Client: What surface does this nanobody cover on its target, ferrous iron transport protein A from a Deltaproteobacteria bacterium?

The target is: MPPLSTLPAGESGEIAAINADHHTISRLHSTGFSVQTQVQMIQNTGKGPLIVFVRGTEIALGRREADSIMITGTNSLEEAEK

The starting binder is: QVQLQESGGGLEQPGGSLRLSCATSGVFGPGDQFGWYRQAPGKQRELVATFDSEGDTNYADFVEGRFTISRDNAKNTVYLQMNGLRPEDTAVYYCHALIEDEDSGLFDRYWGQGTQVTVSS

Structure prediction before any mutation:
Amino acid sequence: MPPLSTLPAGESGEIAAINADHHTISRLHSTGFSVQTQVQMIQNTGKGPLIVFVRGTEIALGRREADSIMITGTNSLEEAEK
Amino acid sequence: QVQLQESGGGLEQPGGSLRLSCATSGVFGPGDQFGWYRQAPGKQRELVATFDSEGDTNYADFVEGRFTISRDNAKNTVYLQMNGLRPEDTAVYYCHALIEDEDSGLFDRYWGQGTQVTVSS
């Protein structure tokens, strides 16, 4: 499963896992990043911060944090169960 | 608190040039990113260009080499040089900053007030 940091701008995926320490997981959860949540990449220039759309809002996060978020279902907004 | 103030917008003819400026109230830190977005009437705001603290730039595909983002370190000012202007470049242009919160790894987002760019036909 690729990390969120590799998702190209304009593409979407589903959060499959968050491989981070407890403090980081707690902050990501409170921001709206949780397993099975859809995420769309808004801005990914290959370096520096990323901007994603998640749960109806745009969130800016560091690449280190995005490296810890594993995604599935890239290139599609449809759920696997459709 | 970061404040962003744009200037340099105006009316131009097709093929003309404008230089947008964004004065910032702070110094650039490691991890920070500055950029320009635009929003035309009835459209969503879209990225134009970014500039990070390492000097790396990125441009939207529609820029097609016509715009250049740059920075003056001494003045804490970010610029967008716009050449080869087209009517479809007509929009409000916004300065945008992502300022790192190193404790959380999240970024605070800041916007300027916007400056109007109008390219007549």
């Amino acid at each position: 499963m690729p990390p969120l940091s590799t998702l190209p701008a304009g593409e979407s995926g589903e959060i499959a896992a968050i491989n981070a320490d407890h403090h980081t997981i707690s902050r990501l959860h409170s921001t709206g990043f949780s397993v099975q949540t859809q995420v769309q990449m808004i801005q990914n220039t290959g370096k520096g911060p990323l901007i994603v759309f998640v749960r109806g809002t745009e969130i800016a996060l560091g690449r280190r944090e995005a490296d810890s978020i594993m995604i599935t279902g890239t290139n599609s907004l449809e759920e696997a169960e459709k | 608190q970061v404040q962003l103030q744009e200037s340099g917008g105006g009316l131009e003819q097709p093929g003309g040039s404008l230089r947008l400026s964004c004065a910032t109230s702070g110094v650039f830190g490691p991890g920070d990113q500055f950029g320009w977005y635009r929003q035309a009437p009835g459209k969503q705001r879209e990225l134009v260009a970014t500039f990070d603290s390492e000097g790396d730039t990125n441009y939207a595909d529609f820029v097609e080499g016509r715009f250049t983002i740059s920075r003056d370190n001494a003045k804490n000012t970010v610029y967008l040089q716009m050449n080869g202007l087209r009517p479809e470049d007509t929009a409000v242009y916004y300065c945008h900053a992502l300022i790192e919160d190193e404790d959380s790894g999240l970024f605070d987002r800041y916007w300027g007030q916007g400056t109007q760019v109008t390219v007549s036909s």

Consultant: It covers a patch of strands and loops. Binder CDR3 lies on the target's nonpolar Pro49, Ile51, Ala60 and Leu61, while target Gln43, Lys47 and Glu58 offer polar partners. Numbering runs sequentially along each chain, not by an antibody scheme. All structures and binding outcomes here are predicted rather than measured.

Client: What does N58S do? Asn58, in binder CDR2, rests against target Thr45.

Consultant: The variant is about as likely to bind as the start, by the model, so the start remains the current lead. Serine also meets Thr45, suggesting that the amide is dispensable.

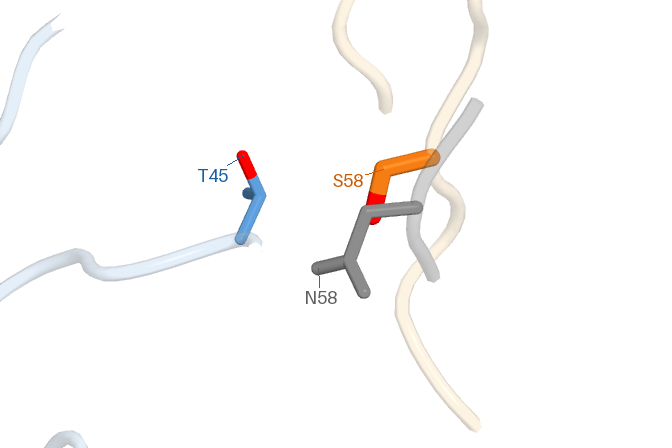
N58S beside target Thr45, with the old side chain gray, the new one orange and target residues blue. Throughout, dashed lines are the polar contacts of just the one model drawn; some don't hold up in repeat predictions, and the text doesn't count them.

Client: And R109H? In CDR3, Arg109 touches target Ile51 and Ala60 and forms a salt bridge with Glu58.

Consultant: That is expected to be a weaker binder. No reliable pose emerges, but histidine may be too short to reach Glu58.

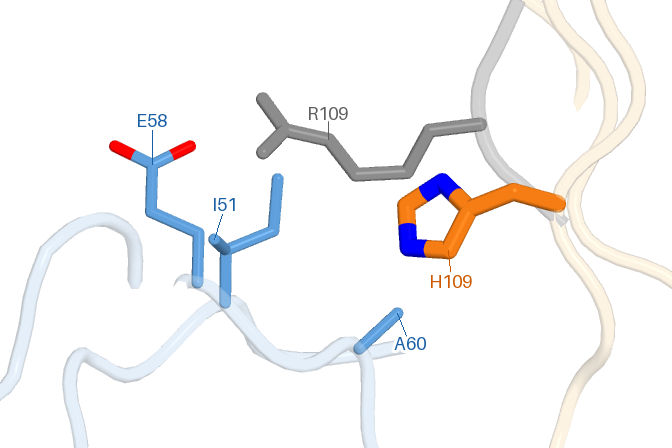
R109H with target Ile51, Glu58 and Ala60.

Client: Binder Phe107 lies against target Pro49, Ala60, Leu61 and Gly62, hydrogen-bonding backbone to backbone with Ala60. What about F107Y?

Consultant: Expected binding is essentially unchanged. Tyrosine keeps all those contacts, probably because it offers the same flat ring.

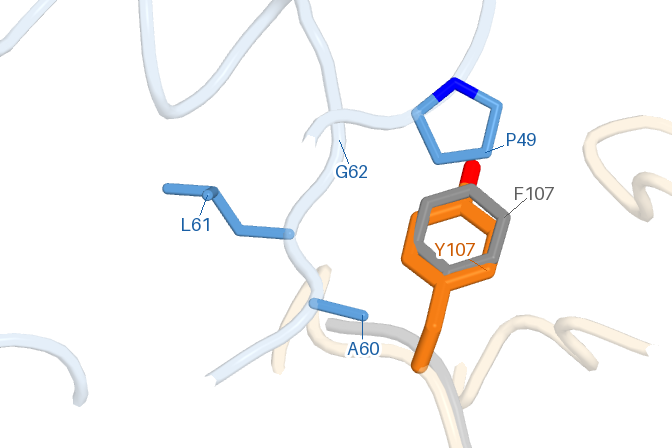
F107Y among target Pro49, Ala60, Leu61 and Gly62.

Client: T50H changes a CDR2 threonine that only grazes target Gln43 and Thr45. How does it fare?

Consultant: By the model, it is far less likely to bind. Its placement is uncertain, though a ring may simply need more room than this position has.

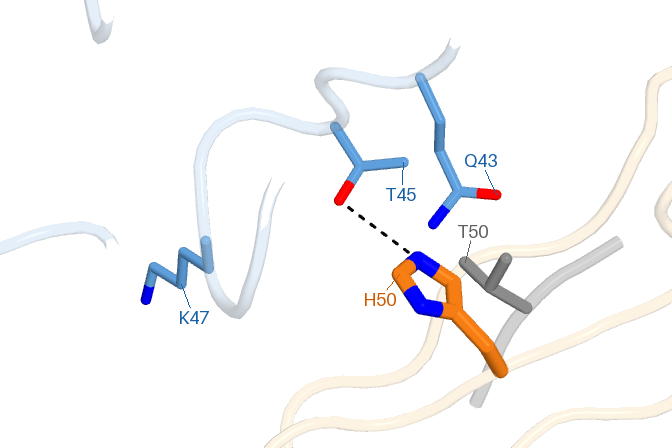
T50H near target Gln43, Thr45 and Lys47.

Client: What of Q33F? Gln33, in CDR1, hydrogen-bonds to target Gln43 and touches Pro49.

Consultant: A weaker binder is expected, with no dependable pose. Phenylalanine cannot make that hydrogen bond, which plausibly accounts for the loss.

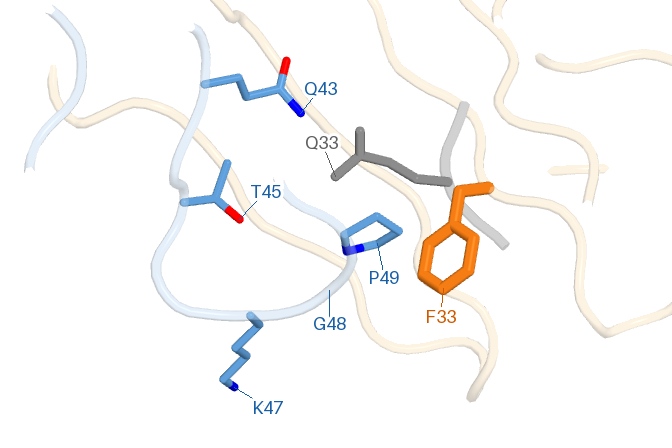
Q33F with target residues including Gln43 and Pro49.

Client: Suppose R109K replaces the arginine that meets target Ile51, Ala60 and Glu58.

Consultant: The model finds it about equally likely to bind. Lysine touches Glu58 and Ala60 and hydrogen-bonds to the Glu58 backbone, apparently making up for the salt bridge.

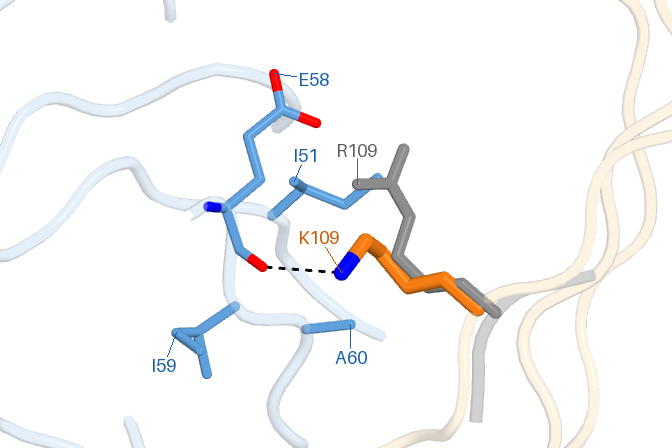
R109K beside target Ile51, Glu58, Ile59 and Ala60.

Client: Leu98, in CDR3, sits on target Pro49 and Ile51. What happens with L98K?

Consultant: It is expected to be a much weaker binder. The complex cannot be placed with confidence; burying a charge against nonpolar residues is the likely cost.

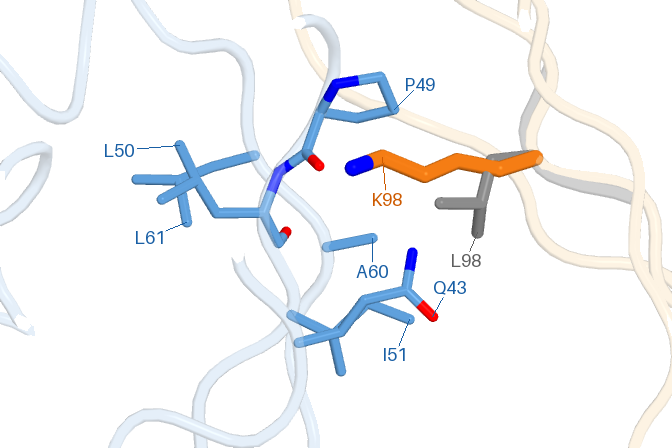
L98K laid onto the earlier design's pose, near target Pro49, Ile51 and Ala60.

Client: And D52Q, where Asp52 of CDR2 just brushes target Lys47?

Consultant: This variant is more likely to bind, by the model, and becomes the current lead. Gln52 lightly touches target Gly48 and Pro49. A neutral amide may suit that loop, but such faint contacts hardly explain the gain.

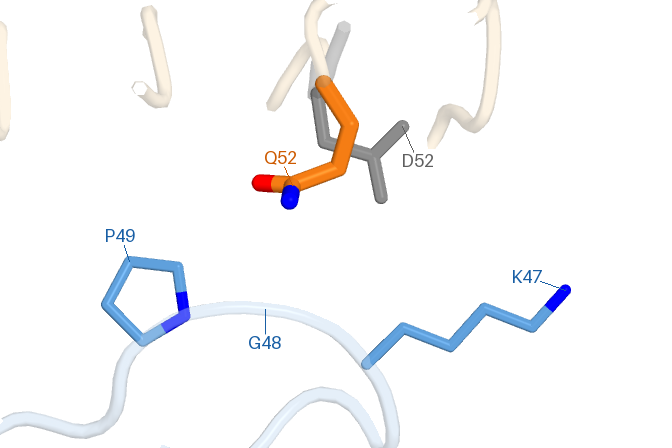
D52Q alongside target Lys47, Gly48 and Pro49.

Client: In that lead, binder Leu106 contacts target Thr31 and Leu61. What does L106N do?

Consultant: Binding becomes far less likely, by the model. There is no trustworthy pose, but a small polar amide probably replaces leucine's greasy surface poorly.

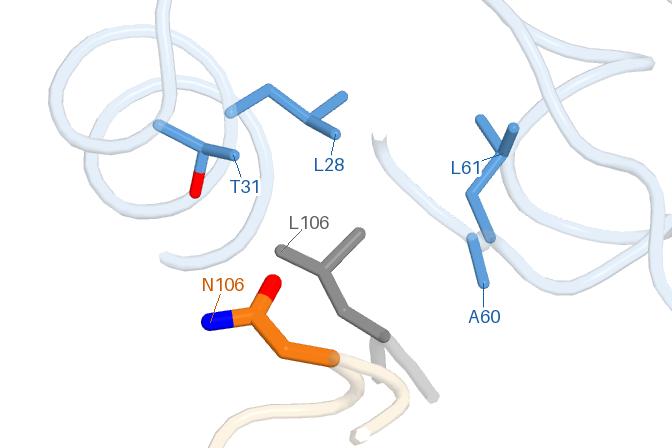
L106N laid onto the earlier design's pose, with target Leu28, Thr31, Ala60 and Leu61.

Client: The backbone of Asp103, in CDR3, hydrogen-bonds to target Arg27. How about D103G?

Consultant: It is expected to be a stronger binder, so the current lead becomes D52Q+D103G. Gly103 has no stable target contact, and binder Leu106 loses its packing against target Leu61. The contacts do not explain the improvement; perhaps glycine lets the loop relax.

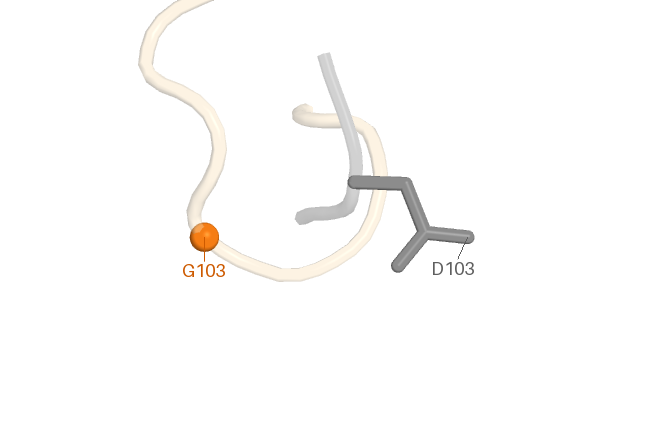
D103G, with the old binder laid onto the new pose and no target residue near enough to draw.

Client: Binder Leu106 now only skims target Arg27, Thr31, Ile59, Ala60 and Leu61. What comes of L106F?

Consultant: Neither a stronger nor a weaker binder is expected, and leucine stays. The ring settles against target Arg27, Leu28, Thr31, Ile59 and Leu61, so fuller contact need not improve a prediction.

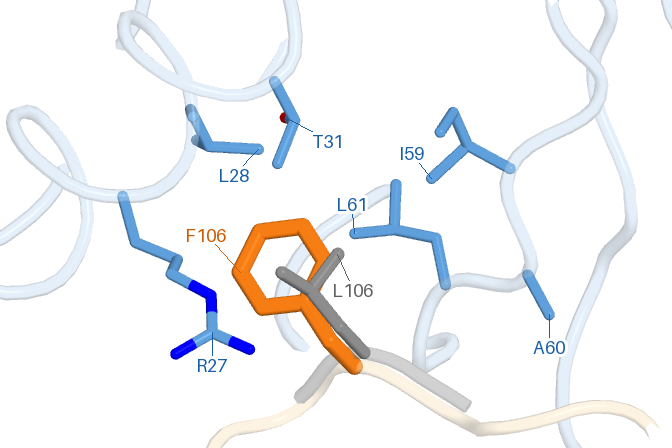
L106F among target Arg27, Leu28, Thr31, Ile59, Ala60 and Leu61.

Client: F107T replaces the ring lying on target Pro49 and Ala60 through Gly62. What follows?

Consultant: The model makes it much less likely to bind and gives no firm pose. Since tyrosine is tolerated, threonine probably lacks the breadth to cover this patch.

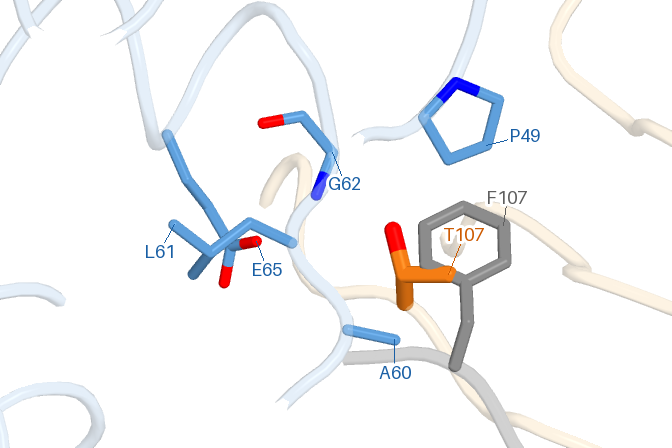
F107T with target Pro49, Ala60, Leu61, Gly62 and Glu65.

Client: What about R109P? Binder Arg109 now touches target Ile51 and pairs with Glu58.

Consultant: The expectation is a weaker binder. Proline makes no lasting target contact, and its inability to donate a hydrogen bond to Glu58 may be the reason.

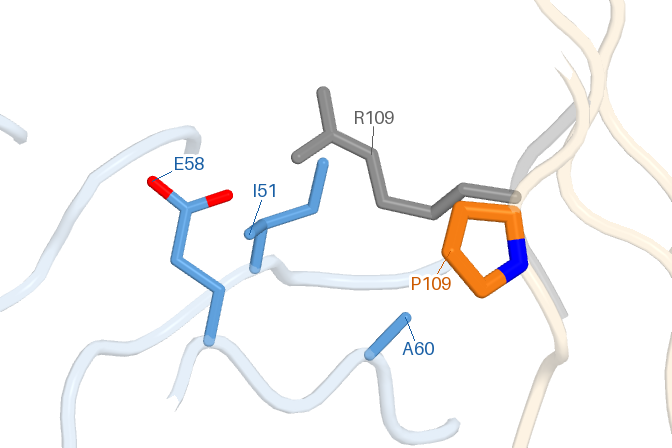
R109P near target Ile51, Glu58 and Ala60.

Client: And T50Y, at the binder threonine that grazes target Gln43 and Thr45?

Consultant: A far weaker binder is expected. Tyrosine scarcely reaches target Pro49. Binder Gln52 gains a hydrogen bond to the backbone of target Gly48, but binder Gln33 loses its hydrogen bond to target Gln43, binder Leu47 its packing there, and binder Asp56 its salt bridge with target Lys47. As with histidine, bulk seems to disrupt the fit.

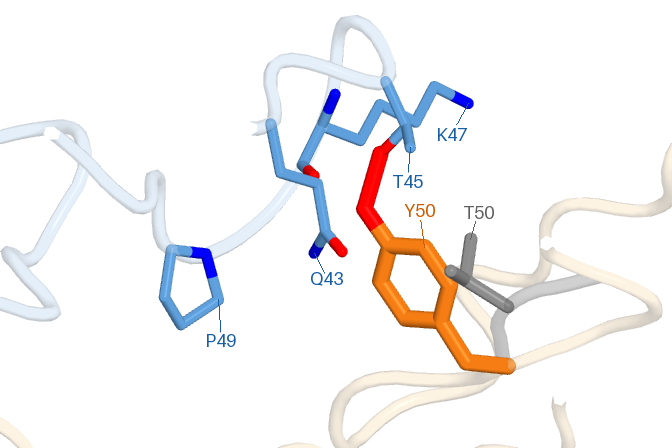
T50Y beside target Gln43, Thr45, Lys47 and Pro49.

Client: Q52D restores aspartate where binder Gln52 brushes target Lys47, Gly48 and Pro49. How does it compare?

Consultant: It is less likely to bind, by the model, so glutamine stays. Aspartate holds no consistent contact, and the preference for the amide appears to persist alongside binder Gly103.

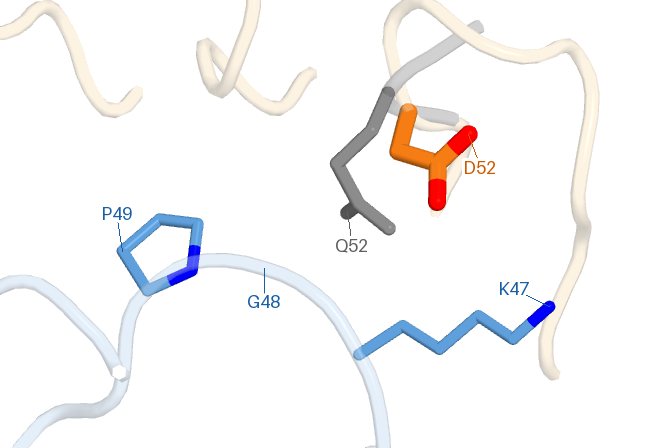
Q52D next to target Lys47, Gly48 and Pro49.

Client: What does R109Q do, given the arginine's contact with target Ile51 and salt bridge to Glu58?

Consultant: It is expected to be a stronger binder and becomes the current lead. Gln109 hydrogen-bonds to Glu58. Taken with the other substitutions here, this suggests that a long, flexible hydrogen-bond donor matters more than positive charge.

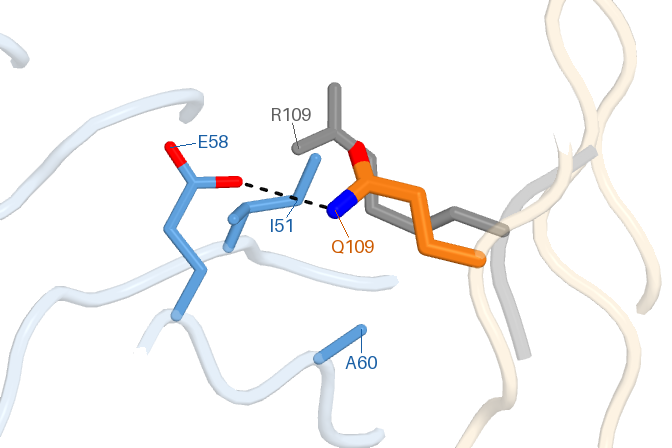
R109Q with target Ile51, Glu58 and Ala60.

Client: Binder Asn58 still rests on target Thr45. What does N58S do in this setting?

Consultant: The modelled likelihood of binding holds about level, and asparagine stays. Serine keeps the Thr45 contact, while binder Asp56 loses its salt bridge to target Lys47, apparently at little cost.

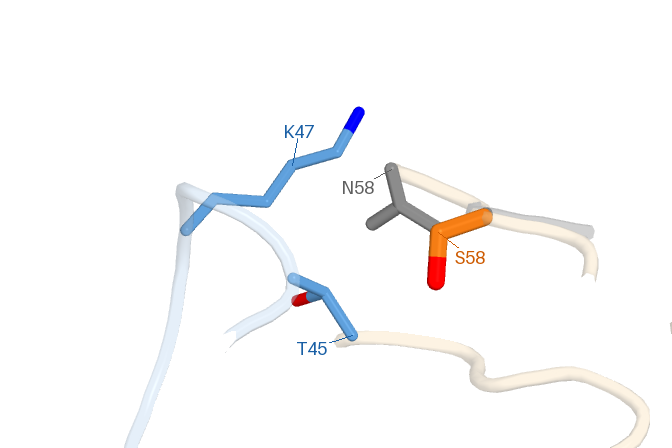
N58S near target Thr45 and Lys47.

Client: Which design comes out best overall?

Consultant: D52Q+D103G+R109Q, which has a confidently predicted interface and is expected to be a far stronger binder than the start.

Its sequence is: QVQLQESGGGLEQPGGSLRLSCATSGVFGPGDQFGWYRQAPGKQRELVATFQSEGDTNYADFVEGRFTISRDNAKNTVYLQMNGLRPEDTAVYYCHALIEDEGSGLFDQYWGQGTQVTVSS

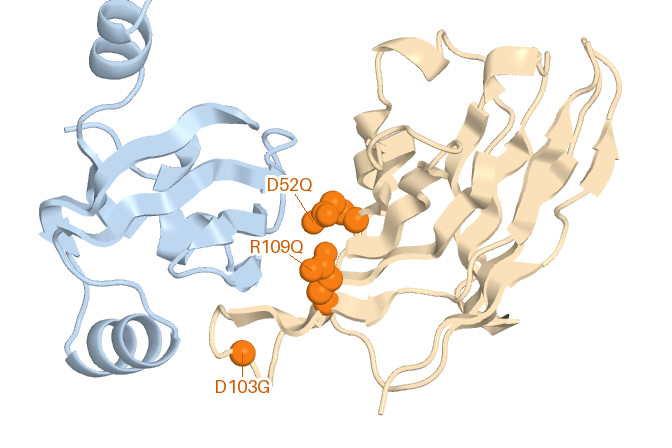
The final complex, target pale blue and binder pale orange, with side chains that differ from the start as orange spheres.

Client: So what does this target want from a binder?

Consultant: The predictions favor nonpolar side chains at the heart of the CDR3 contact: Leu98 on target Pro49, Ile51 and Ala60, leucine or phenylalanine at 106 near target Thr31, and an aromatic ring at 107. Binder Gly105 and Phe107 add backbone hydrogen bonds to target Gly62 and Ala60.

Around that core, they favor polar partners. Binder Gln33 and Tyr37 hydrogen-bond to target Gln43, while target Glu58 takes a hydrogen bond from binder Gln109 and a salt bridge from framework Arg45. In the binder, they also prefer glutamine at 52 and glycine at 103 to aspartate, and accept asparagine or serine at 58.

They disfavor bulky rings at binder position 50, phenylalanine at 33, lysine at 98, small polar residues at 106 or 107, and histidine or proline at 109.